Nanobody variants against Mu-like prophage protein Com

The target is Mu-like prophage protein Com from Bacillales: MIKEANITRVKCPACGYRLFDKGDQACGPVQMKCGRCKQVWEVELATDKFKQVSGKTKARRKGDSASP

The starting binder is this nanobody, numbered sequentially rather than by an antibody scheme: EVQLVESGGGVVQPGGSLRLSCAASGFISDDDQMHWVRQAPGKGPEWVSSIDWGRDIILYADSVKGRFTISRDNSKNTLYLQMNSLRPEDTALYYCARTGGSDDDYYSYRLRFDYSSQGTLVTVSS

A model of the two together, with the target as the first chain:
């Protein structure tokens, strides 16, 4: 019987709600919607780096006009 | 109490396919997450893939992405792992397991399984 493995619980960086449990060899970017705050994250599974995809948009491209 | 019973293991040639099944007795909540974990002889457990029981959140280890497909059939209370393009390094005891438990156990970087199967042997050899 297996009792444990290198699996960690990943929580939403905005509200702390559980997103998923992942193993330490998980890789690739995935997009996940938080079940509580509904924000959509792109998560790099190998590093747990988060990028907000929906909700409050932050970065504007430097070359873009401020006016559409 | 939940019991997890596996089937589908065996011996296949490299490049072959197998489908593992993990039948659960007892209730599995929509918030539970099921995992496939494997352990090769003399090595520690290696996480393979995960699926949420109520949501379509699916994760794979880099070593199996594109070759393995996790799925579930909630009407049969059964978890599956379709393994294609098998290689000798996929040889291992394969376990299905559930991560549950309270938030009080969350601080660990090694989550404990509250239930796990007995394991089924998959051998990939010519």
């Amino acid at each position: 019987m297996i009792k444990e493995a290198n699996i960690t619980r990943v929580k939403c960086p905005a509200c702390g709600y559980r997103l998923f449990d992942k193993g330490d060899q998980a890789c690739g970017p995935v997009q996940m919607k938080c079940g509580r705050c509904k924000q959509v994250w792109e998560v790099e599974l190998a590093t747990d780096k988060f990028k907000q995809v929906s909700g409050k948009t932050k970065a504007r491209r430097k070359g873009d006009s401020a006016s559409p | 109490e939940v019991q997890l019973v596996e089937s589908g293991g065996g011996v296949v040639q490299p490049g072959g396919s197998l489908r593992l099944s993990c039948a659960a007795s007892g209730f599995i909540s929509d918030d539970d997450q099921m995992h496939w974990v494997r352990q090769a002889p003399g090595k520690g457990p290696e996480w393979v893939s995960s699926i949420d029981w109520g949501r379509d959140i699916i994760l794979y280890a880099d070593s199996v992405k594109g070759r393995f497909t996790i799925s579930r059939d909630n009407s049969k209370n059964t978890l599956y792992l379709q393994m294609n393009s098998l290689r000798p390094e996929d040889t291992a005891l394969y376990y299905c397991a559930r991560t549950g438990g309270s938030d009080d156990d969350y601080y660990s970087y090694r989550l404990r399984f509250d239930y796990s199967s007995q394991g089924t042997l998959v051998t990939v050899s010519s």

All structures here are computed, so every effect on binding is a prediction rather than a measurement.

What do the binder replacements Arg110→Gly and Phe113→Arg do together? Arg110 forms a salt bridge with target Glu4, while Phe113 lies along target Ile2 through Ala5 and against Ile7.

Prediction: The pair is tolerated, and the starting design stays. Gly110 has no steady contact, Arg113 only grazes target Glu4, and the pose shifts. A new salt bridge from binder Asp103 to target Arg36 may offset some of the loss.

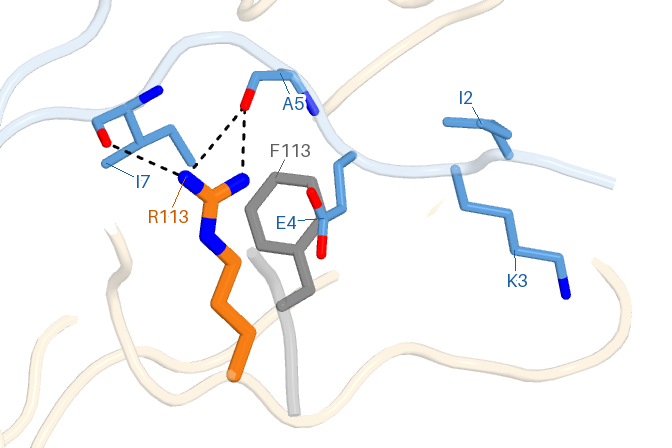
Phe113→Arg, with the old side chain gray, the new one orange, and target Ile2 through Ala5 and Ile7 blue. Here and below, any dashes link polar atoms that lie close in one sampled model; the discussion ignores those that don't recur across predictions.

How does Gly100→Ser fare, where the binder's glycine only brushes target Arg9?

Prediction: Affinity is expected to stay about level, and the replacement is not kept. The Ser100 backbone hydrogen bonds to target Arg9, and binder Ile57 gains contact with target Phe20.

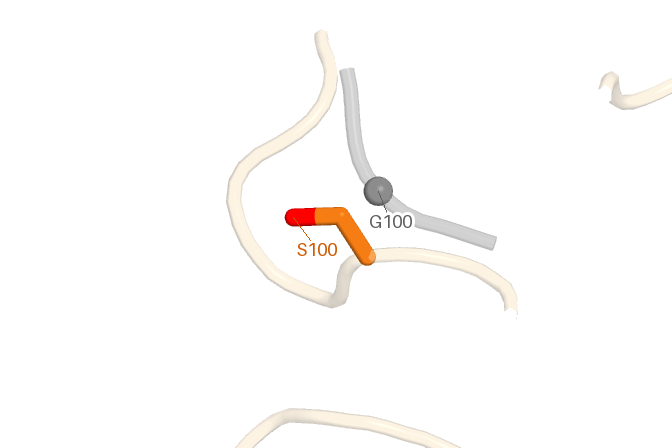
Gly100→Ser, with no target residue near enough to draw.

What follows from Arg112→Ser, at a binder position on the fringe of target Lys3 and Glu4?

Prediction: The calculation has no preference, so arginine remains. Serine makes the same faint contacts, suggesting that this side chain contributes little.

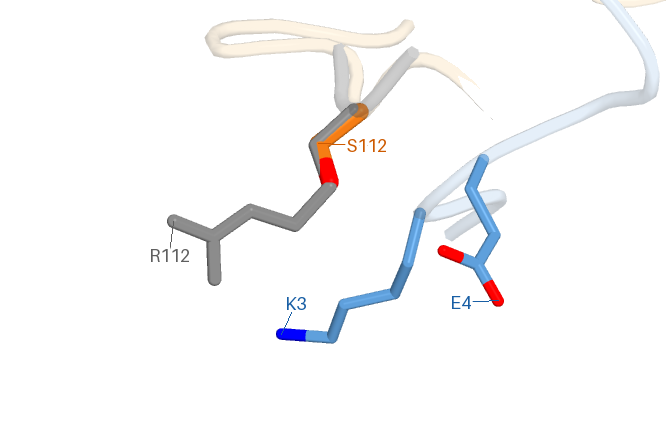
Arg112→Ser beside target Lys3 and Glu4.

What does Phe113→Tyr do to a binder ring that rests on the target's N-terminal stretch, with a backbone hydrogen bond to target Lys3?

Prediction: Tyrosine is tolerated but not adopted. It keeps target Ile2, Ala5 and Ile7 while losing Lys3 and Glu4, so the ring's nonpolar contacts survive.

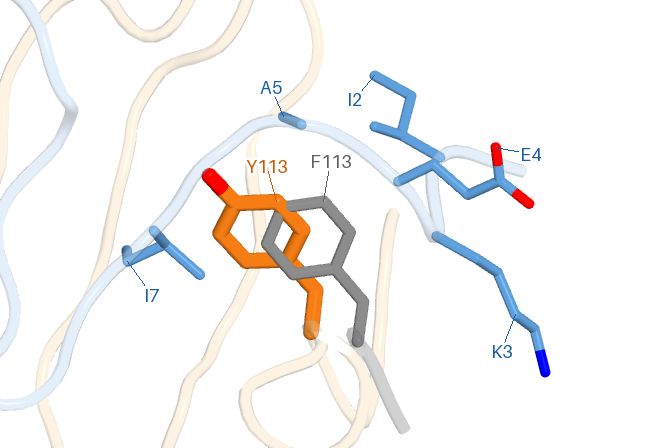
Phe113→Tyr against target Ile2 through Ala5 and Ile7.

How does the binder respond to Asp52→Tyr with Gly101→Trp? Asp52 makes a salt bridge with target Arg18, and Gly101 scarcely reaches target Arg9.

Prediction: The pair is favored by the calculation and becomes the best design so far. Tyr52 hydrogen bonds to the backbone of target Leu19 and sits against Phe20 and Met32, while Trp101 meets target Tyr17 and Arg18. Binder Arg55 no longer lies near the like charge of target Arg18. Added nonpolar contact and reduced repulsion may both help, though this round cannot divide the credit.

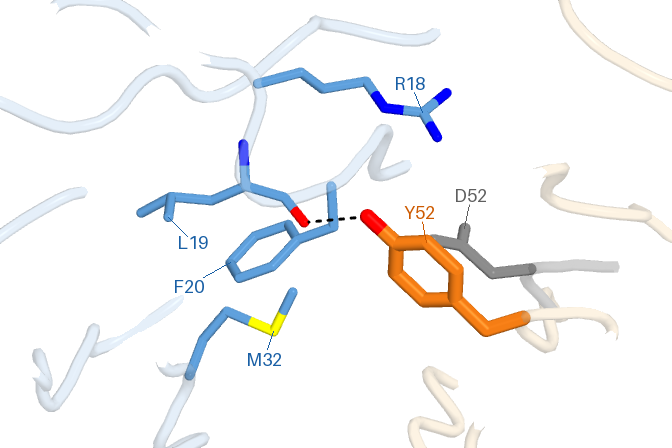
Asp52→Tyr among target Arg18, Leu19, Phe20 and Met32.

What is the effect of Gln33→Thr? The binder's glutamine lies against target Phe20 and Asp21 and hydrogen bonds to the Asp21 backbone.

Prediction: This replacement is expected to reduce affinity, so glutamine stays. Threonine hydrogen bonds to target Arg18 but gives up those contacts, probably because its short, branched side chain cannot reach as far.

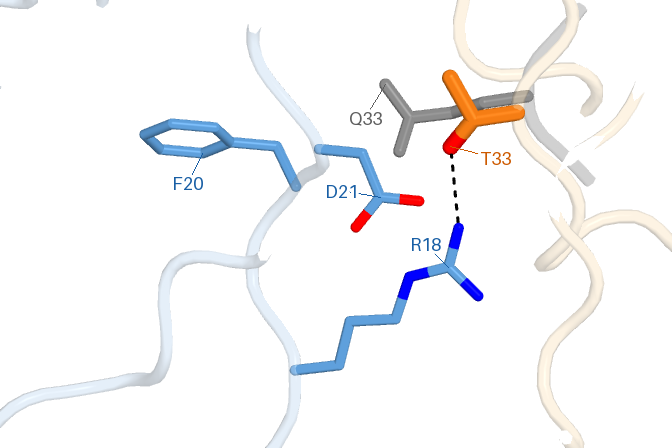
Gln33→Thr near target Arg18, Phe20 and Asp21.

What happens with Trp101→Gln, which removes the binder ring resting on target Tyr17 and Arg18?

Prediction: The result is about even, and tryptophan remains. Glutamine only skims target Arg9 and Arg18, while binder Asp103 gains a salt bridge with target Lys11. The large ring appears dispensable.

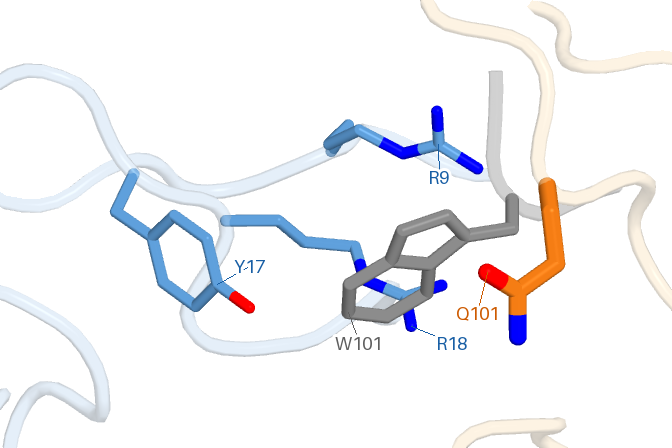
Trp101→Gln beside target Arg9, Tyr17 and Arg18.

How does Phe113→Leu compare, given that the binder's phenylalanine covers target Ile2 through Ala5 and Ile7?

Prediction: Leucine is tolerated, without displacing the best design so far. It retains target Ile2, Lys3 and Glu4 and the backbone bond to Lys3, which seems to be enough without Ala5 and Ile7.

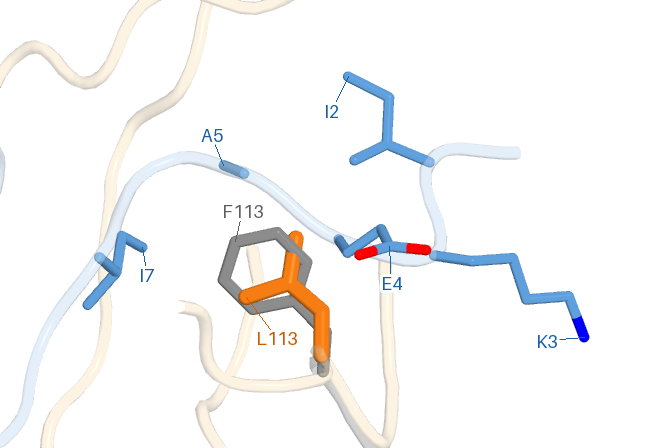
Phe113→Leu along target Ile2 through Ala5 and Ile7.

What comes of combining Gln33→His and Arg55→Glu in the binder? Gln33 engages target Phe20 and Asp21, and Arg55 leans on target Met32.

Prediction: The calculation disfavors the pair, and it is dropped. His33 touches target Arg18, Phe20 and Asp21 but lacks the hydrogen bond to the Asp21 backbone, and Glu55 has no lasting contact. Binder Tyr52 also loses its hold on target Leu19 and Phe20. Either replacement could be responsible.

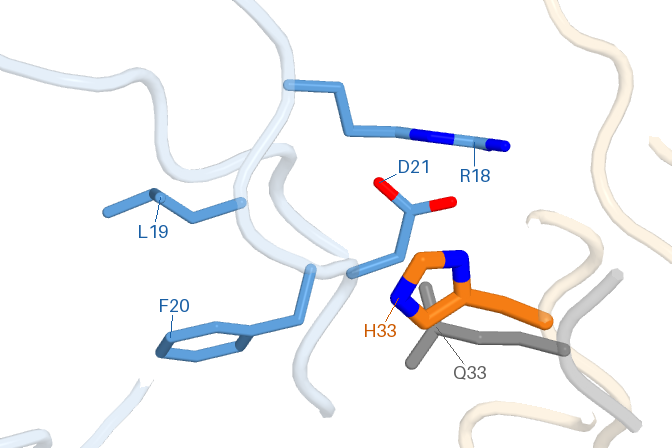
Gln33→His facing target Arg18 through Asp21.

What about His35→Tyr, where the binder's histidine sits against target Ile7?

Prediction: Tyrosine is predicted to be damaging, so histidine is retained. No reliable pose emerges from which to read new contacts. The larger ring may not fit, but that is only an inference.

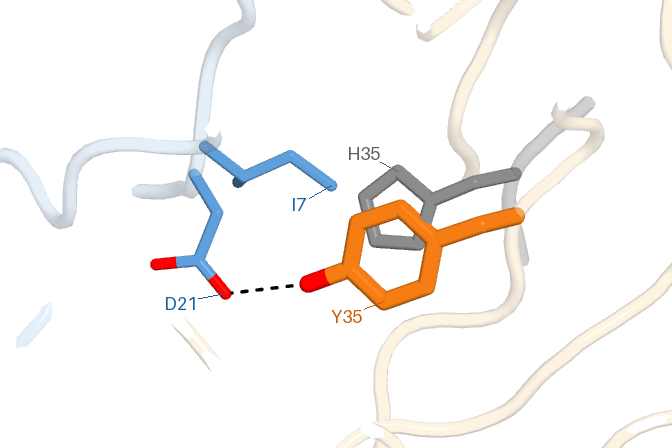
His35→Tyr with target Ile7 and Asp21.

How do Trp101→Gln and Phe113→Ile behave together? These binder rings contact target Tyr17 and Arg18 and the target's N-terminal stretch, respectively.

Prediction: Little change in affinity is expected, and neither is carried forward. Gln101 makes only glancing contacts, and Ile113 keeps just target Lys3 and Glu4. A new hydrogen bond from binder Tyr52 to target Arg18 may compensate.

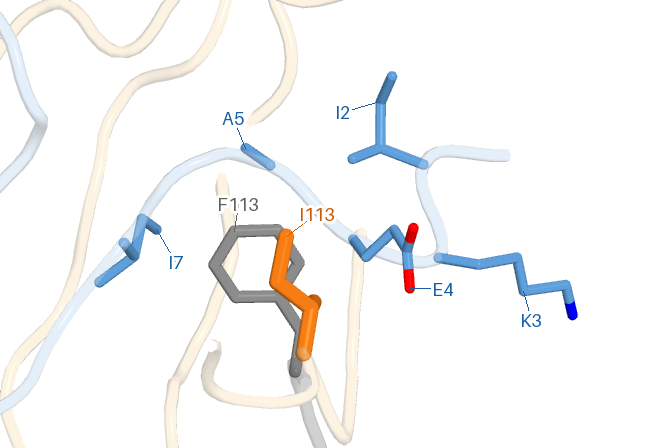
Phe113→Ile beside target Ile2 through Ala5 and Ile7.

Where do Ile57→Leu and Trp101→Gly leave the binder? Ile57 touches target Met32, and Trp101 lies on target Tyr17 and Arg18.

Prediction: Together they are expected to enhance affinity, giving a new best design so far. Leu57 settles against target Phe20 and Val30, Gly101 has little contact, and the backbone of binder Gly100 gains a hydrogen bond to target Arg18. Leucine's different branching may suit this nonpolar patch, although a more flexible loop could also contribute.

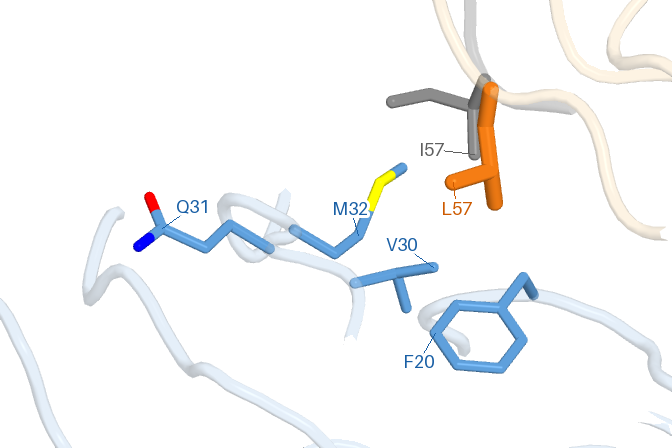
Ile57→Leu near target Phe20, Val30, Gln31 and Met32.

What do Tyr52→Met and Arg112→Ser bring? Binder Tyr52 contacts target Arg18, Phe20, Met32 and the Leu19 backbone, whereas Arg112 hardly meets the target.

Prediction: The combination is tolerated but not kept. Met52 holds only target Met32, and Ser112 stays peripheral. New backbone hydrogen bonds, from binder Tyr109 to target Ile7 and binder Leu111 to target Ala5, may balance the losses.

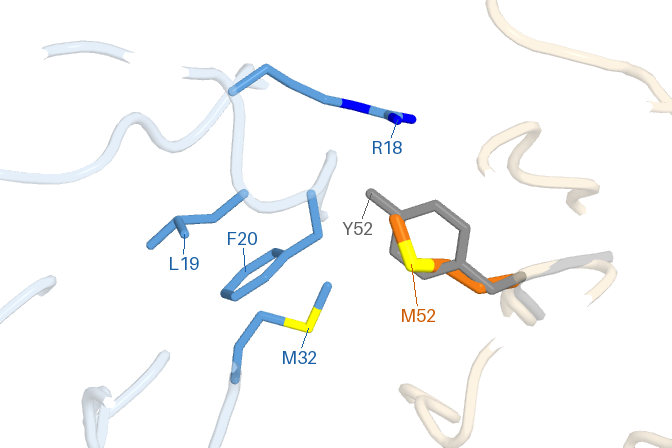
Tyr52→Met among target Arg18, Leu19, Phe20 and Met32.

How does a round with Leu57→Ile and Arg112→Asn turn out? Binder Leu57 rests on target Phe20 and Val30, while Arg112 grazes target Lys3 and Glu4.

Prediction: This variant is disfavored by the calculation and set aside. Ile57 touches target Met32 instead, with binder Leu59 taking up target Phe20 and Val30. Asn112 remains marginal and serine is tolerated there, so position 57 is the likelier cause, though it is not isolated.

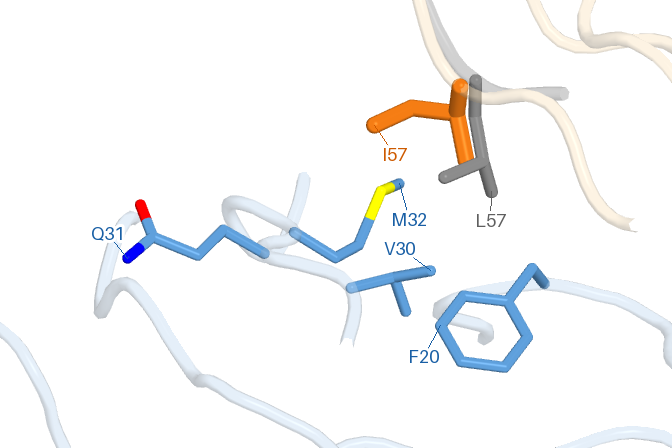
Leu57→Ile near target Phe20, Val30, Gln31 and Met32.

What results from Asp105→Ser, when the binder's aspartate forms a salt bridge with target Lys11?

Prediction: The calculation rates the two about equally, and aspartate stays. Serine makes no steady contact, which suggests that the salt bridge adds little, as is common when water competes for the charges.

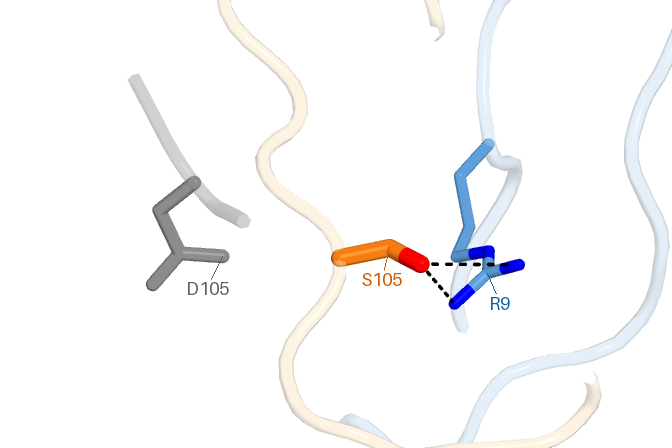
Asp105→Ser near target Arg9, with the old binder laid onto the new pose.

What changes with Gly100→Trp and Ser108→Tyr? Both binder residues hydrogen bond through their backbones, Gly100 to target Arg9 and Arg18, and Ser108 to target Arg9.

Prediction: The two are tolerated together and are not adopted. Trp100 keeps only the bond to target Arg9, which Tyr108 merely brushes. Neither ring appears to find a useful surface to cover.

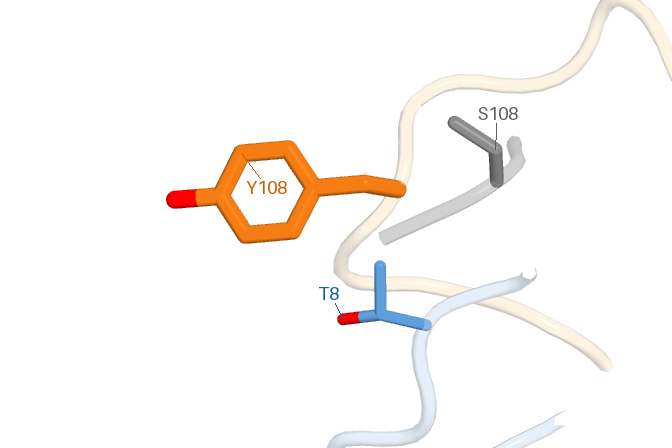
Ser108→Tyr beside target Thr8.

How do Arg55→Tyr and Asp105→Glu fare? Binder Arg55 touches target Met32, and Asp105 pairs with target Lys11.

Prediction: Expected affinity is essentially unchanged, as is the best design so far. Tyr55 contacts target Ser67 instead, Glu105 preserves the salt bridge, and binder Arg112 gains one with target Glu4. This looks like an even exchange.

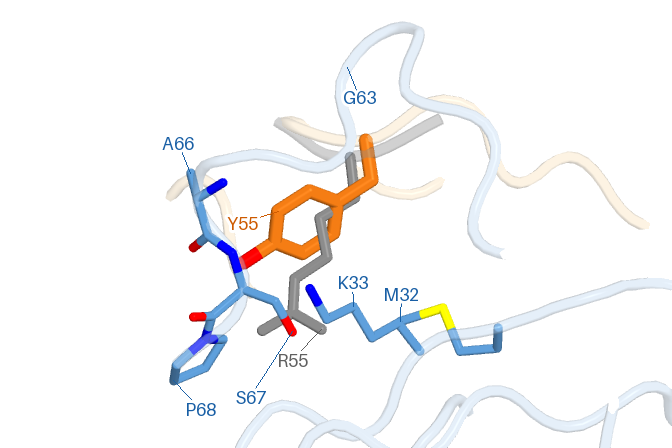
Arg55→Tyr with target Met32, Lys33, Ser67 and nearby residues.

What does Gly100→Ser do in the binder that now carries Tyr52 and Leu57? Here the glycine backbone hydrogen bonds to target Arg9 and Arg18.

Prediction: Serine is predicted to be advantageous, and this becomes the best design so far. Its backbone keeps only the bond to target Arg9, while binder Tyr52 gains contact with target Leu19, and binder Arg112 with the like-charged target Lys3. These contacts do not clearly explain the gain. Since the same replacement is neutral in the starting design, its value seems to depend on the surrounding residues.

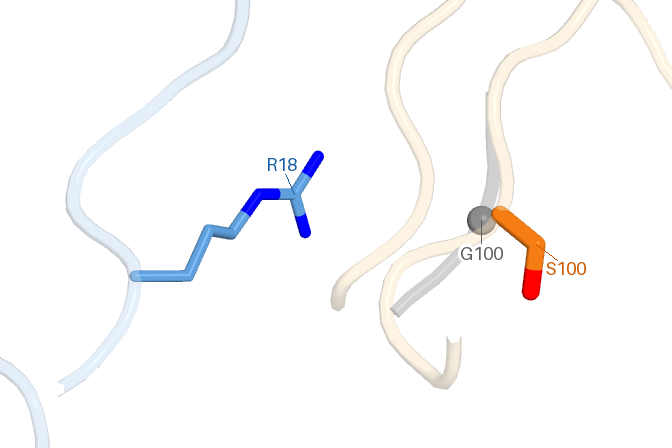
Gly100→Ser beside target Arg18.

What is the joint effect of Gln33→Glu and Tyr52→Met? Both binder residues hydrogen bond to target Arg18 and touch target Phe20, with Gln33 also engaging target Asp21, and Tyr52 target Leu19 and Met32.

Prediction: The pair is expected to reduce affinity and is not retained. Glu33 gains a salt bridge with target Arg18 but brings a negative charge close to target Asp21, while Met52 keeps only target Met32. Methionine is tolerated in an earlier pairing, so repulsion is a plausible cause, though both replacements may matter.

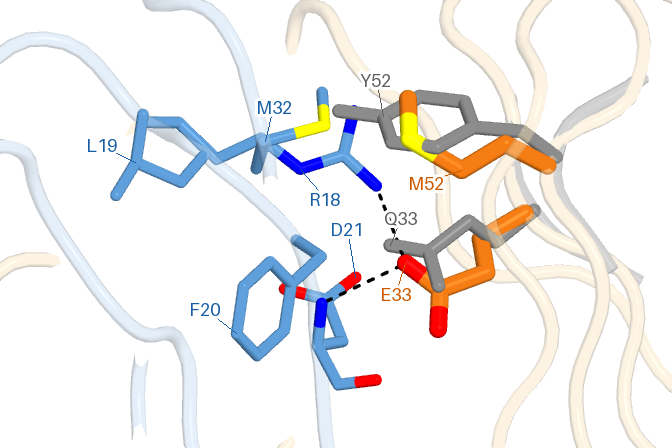
Gln33→Glu and Tyr52→Met facing target Arg18 through Asp21 and Met32.

The best design overall carries Asp52→Tyr, Ile57→Leu and Gly100→Ser, with position 101 back at glycine, and the calculation favors it over the start by a large margin: EVQLVESGGGVVQPGGSLRLSCAASGFISDDDQMHWVRQAPGKGPEWVSSIYWGRDLILYADSVKGRFTISRDNSKNTLYLQMNSLRPEDTALYYCARTSGSDDDYYSYRLRFDYSSQGTLVTVSS

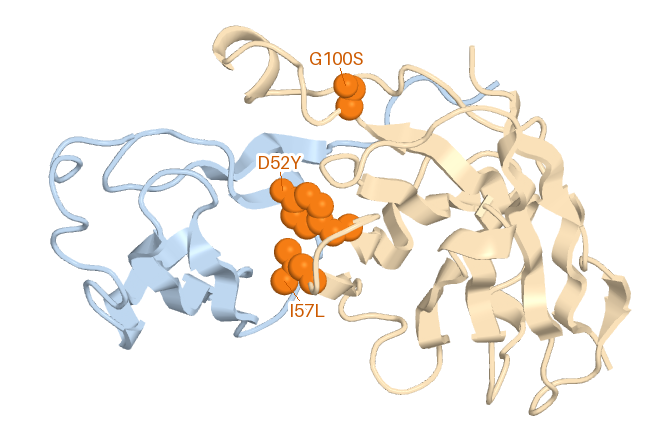
The whole complex, with the target pale blue, the binder pale orange, and side chains that differ from the start as orange spheres.

What, then, does this target want from a binder? The predictions favor covering the nonpolar patch of target Phe20, Val30 and Met32 with leucine at binder position 57 and tyrosine at 52, although each arrives with another replacement and methionine can serve at 52 in one setting. Beside that patch they favor a long, neutral glutamine at binder position 33, which reaches the backbone of target Asp21. They also favor keeping binder His35 against target Ile7 and, in this setting, serine at binder position 100.

Binder Leu111 and Phe113 line the target's N-terminal stretch with nonpolar contacts and backbone hydrogen bonds, but position 113 accepts varied side chains, as do binder positions 101 and 105. Extra bulk at binder positions 100 and 108 brings no predicted gain. The calculations argue against threonine at 33 and tyrosine at 35 and, less certainly because they come in pairs, against histidine or glutamate at 33, glutamate at 55 and isoleucine at 57.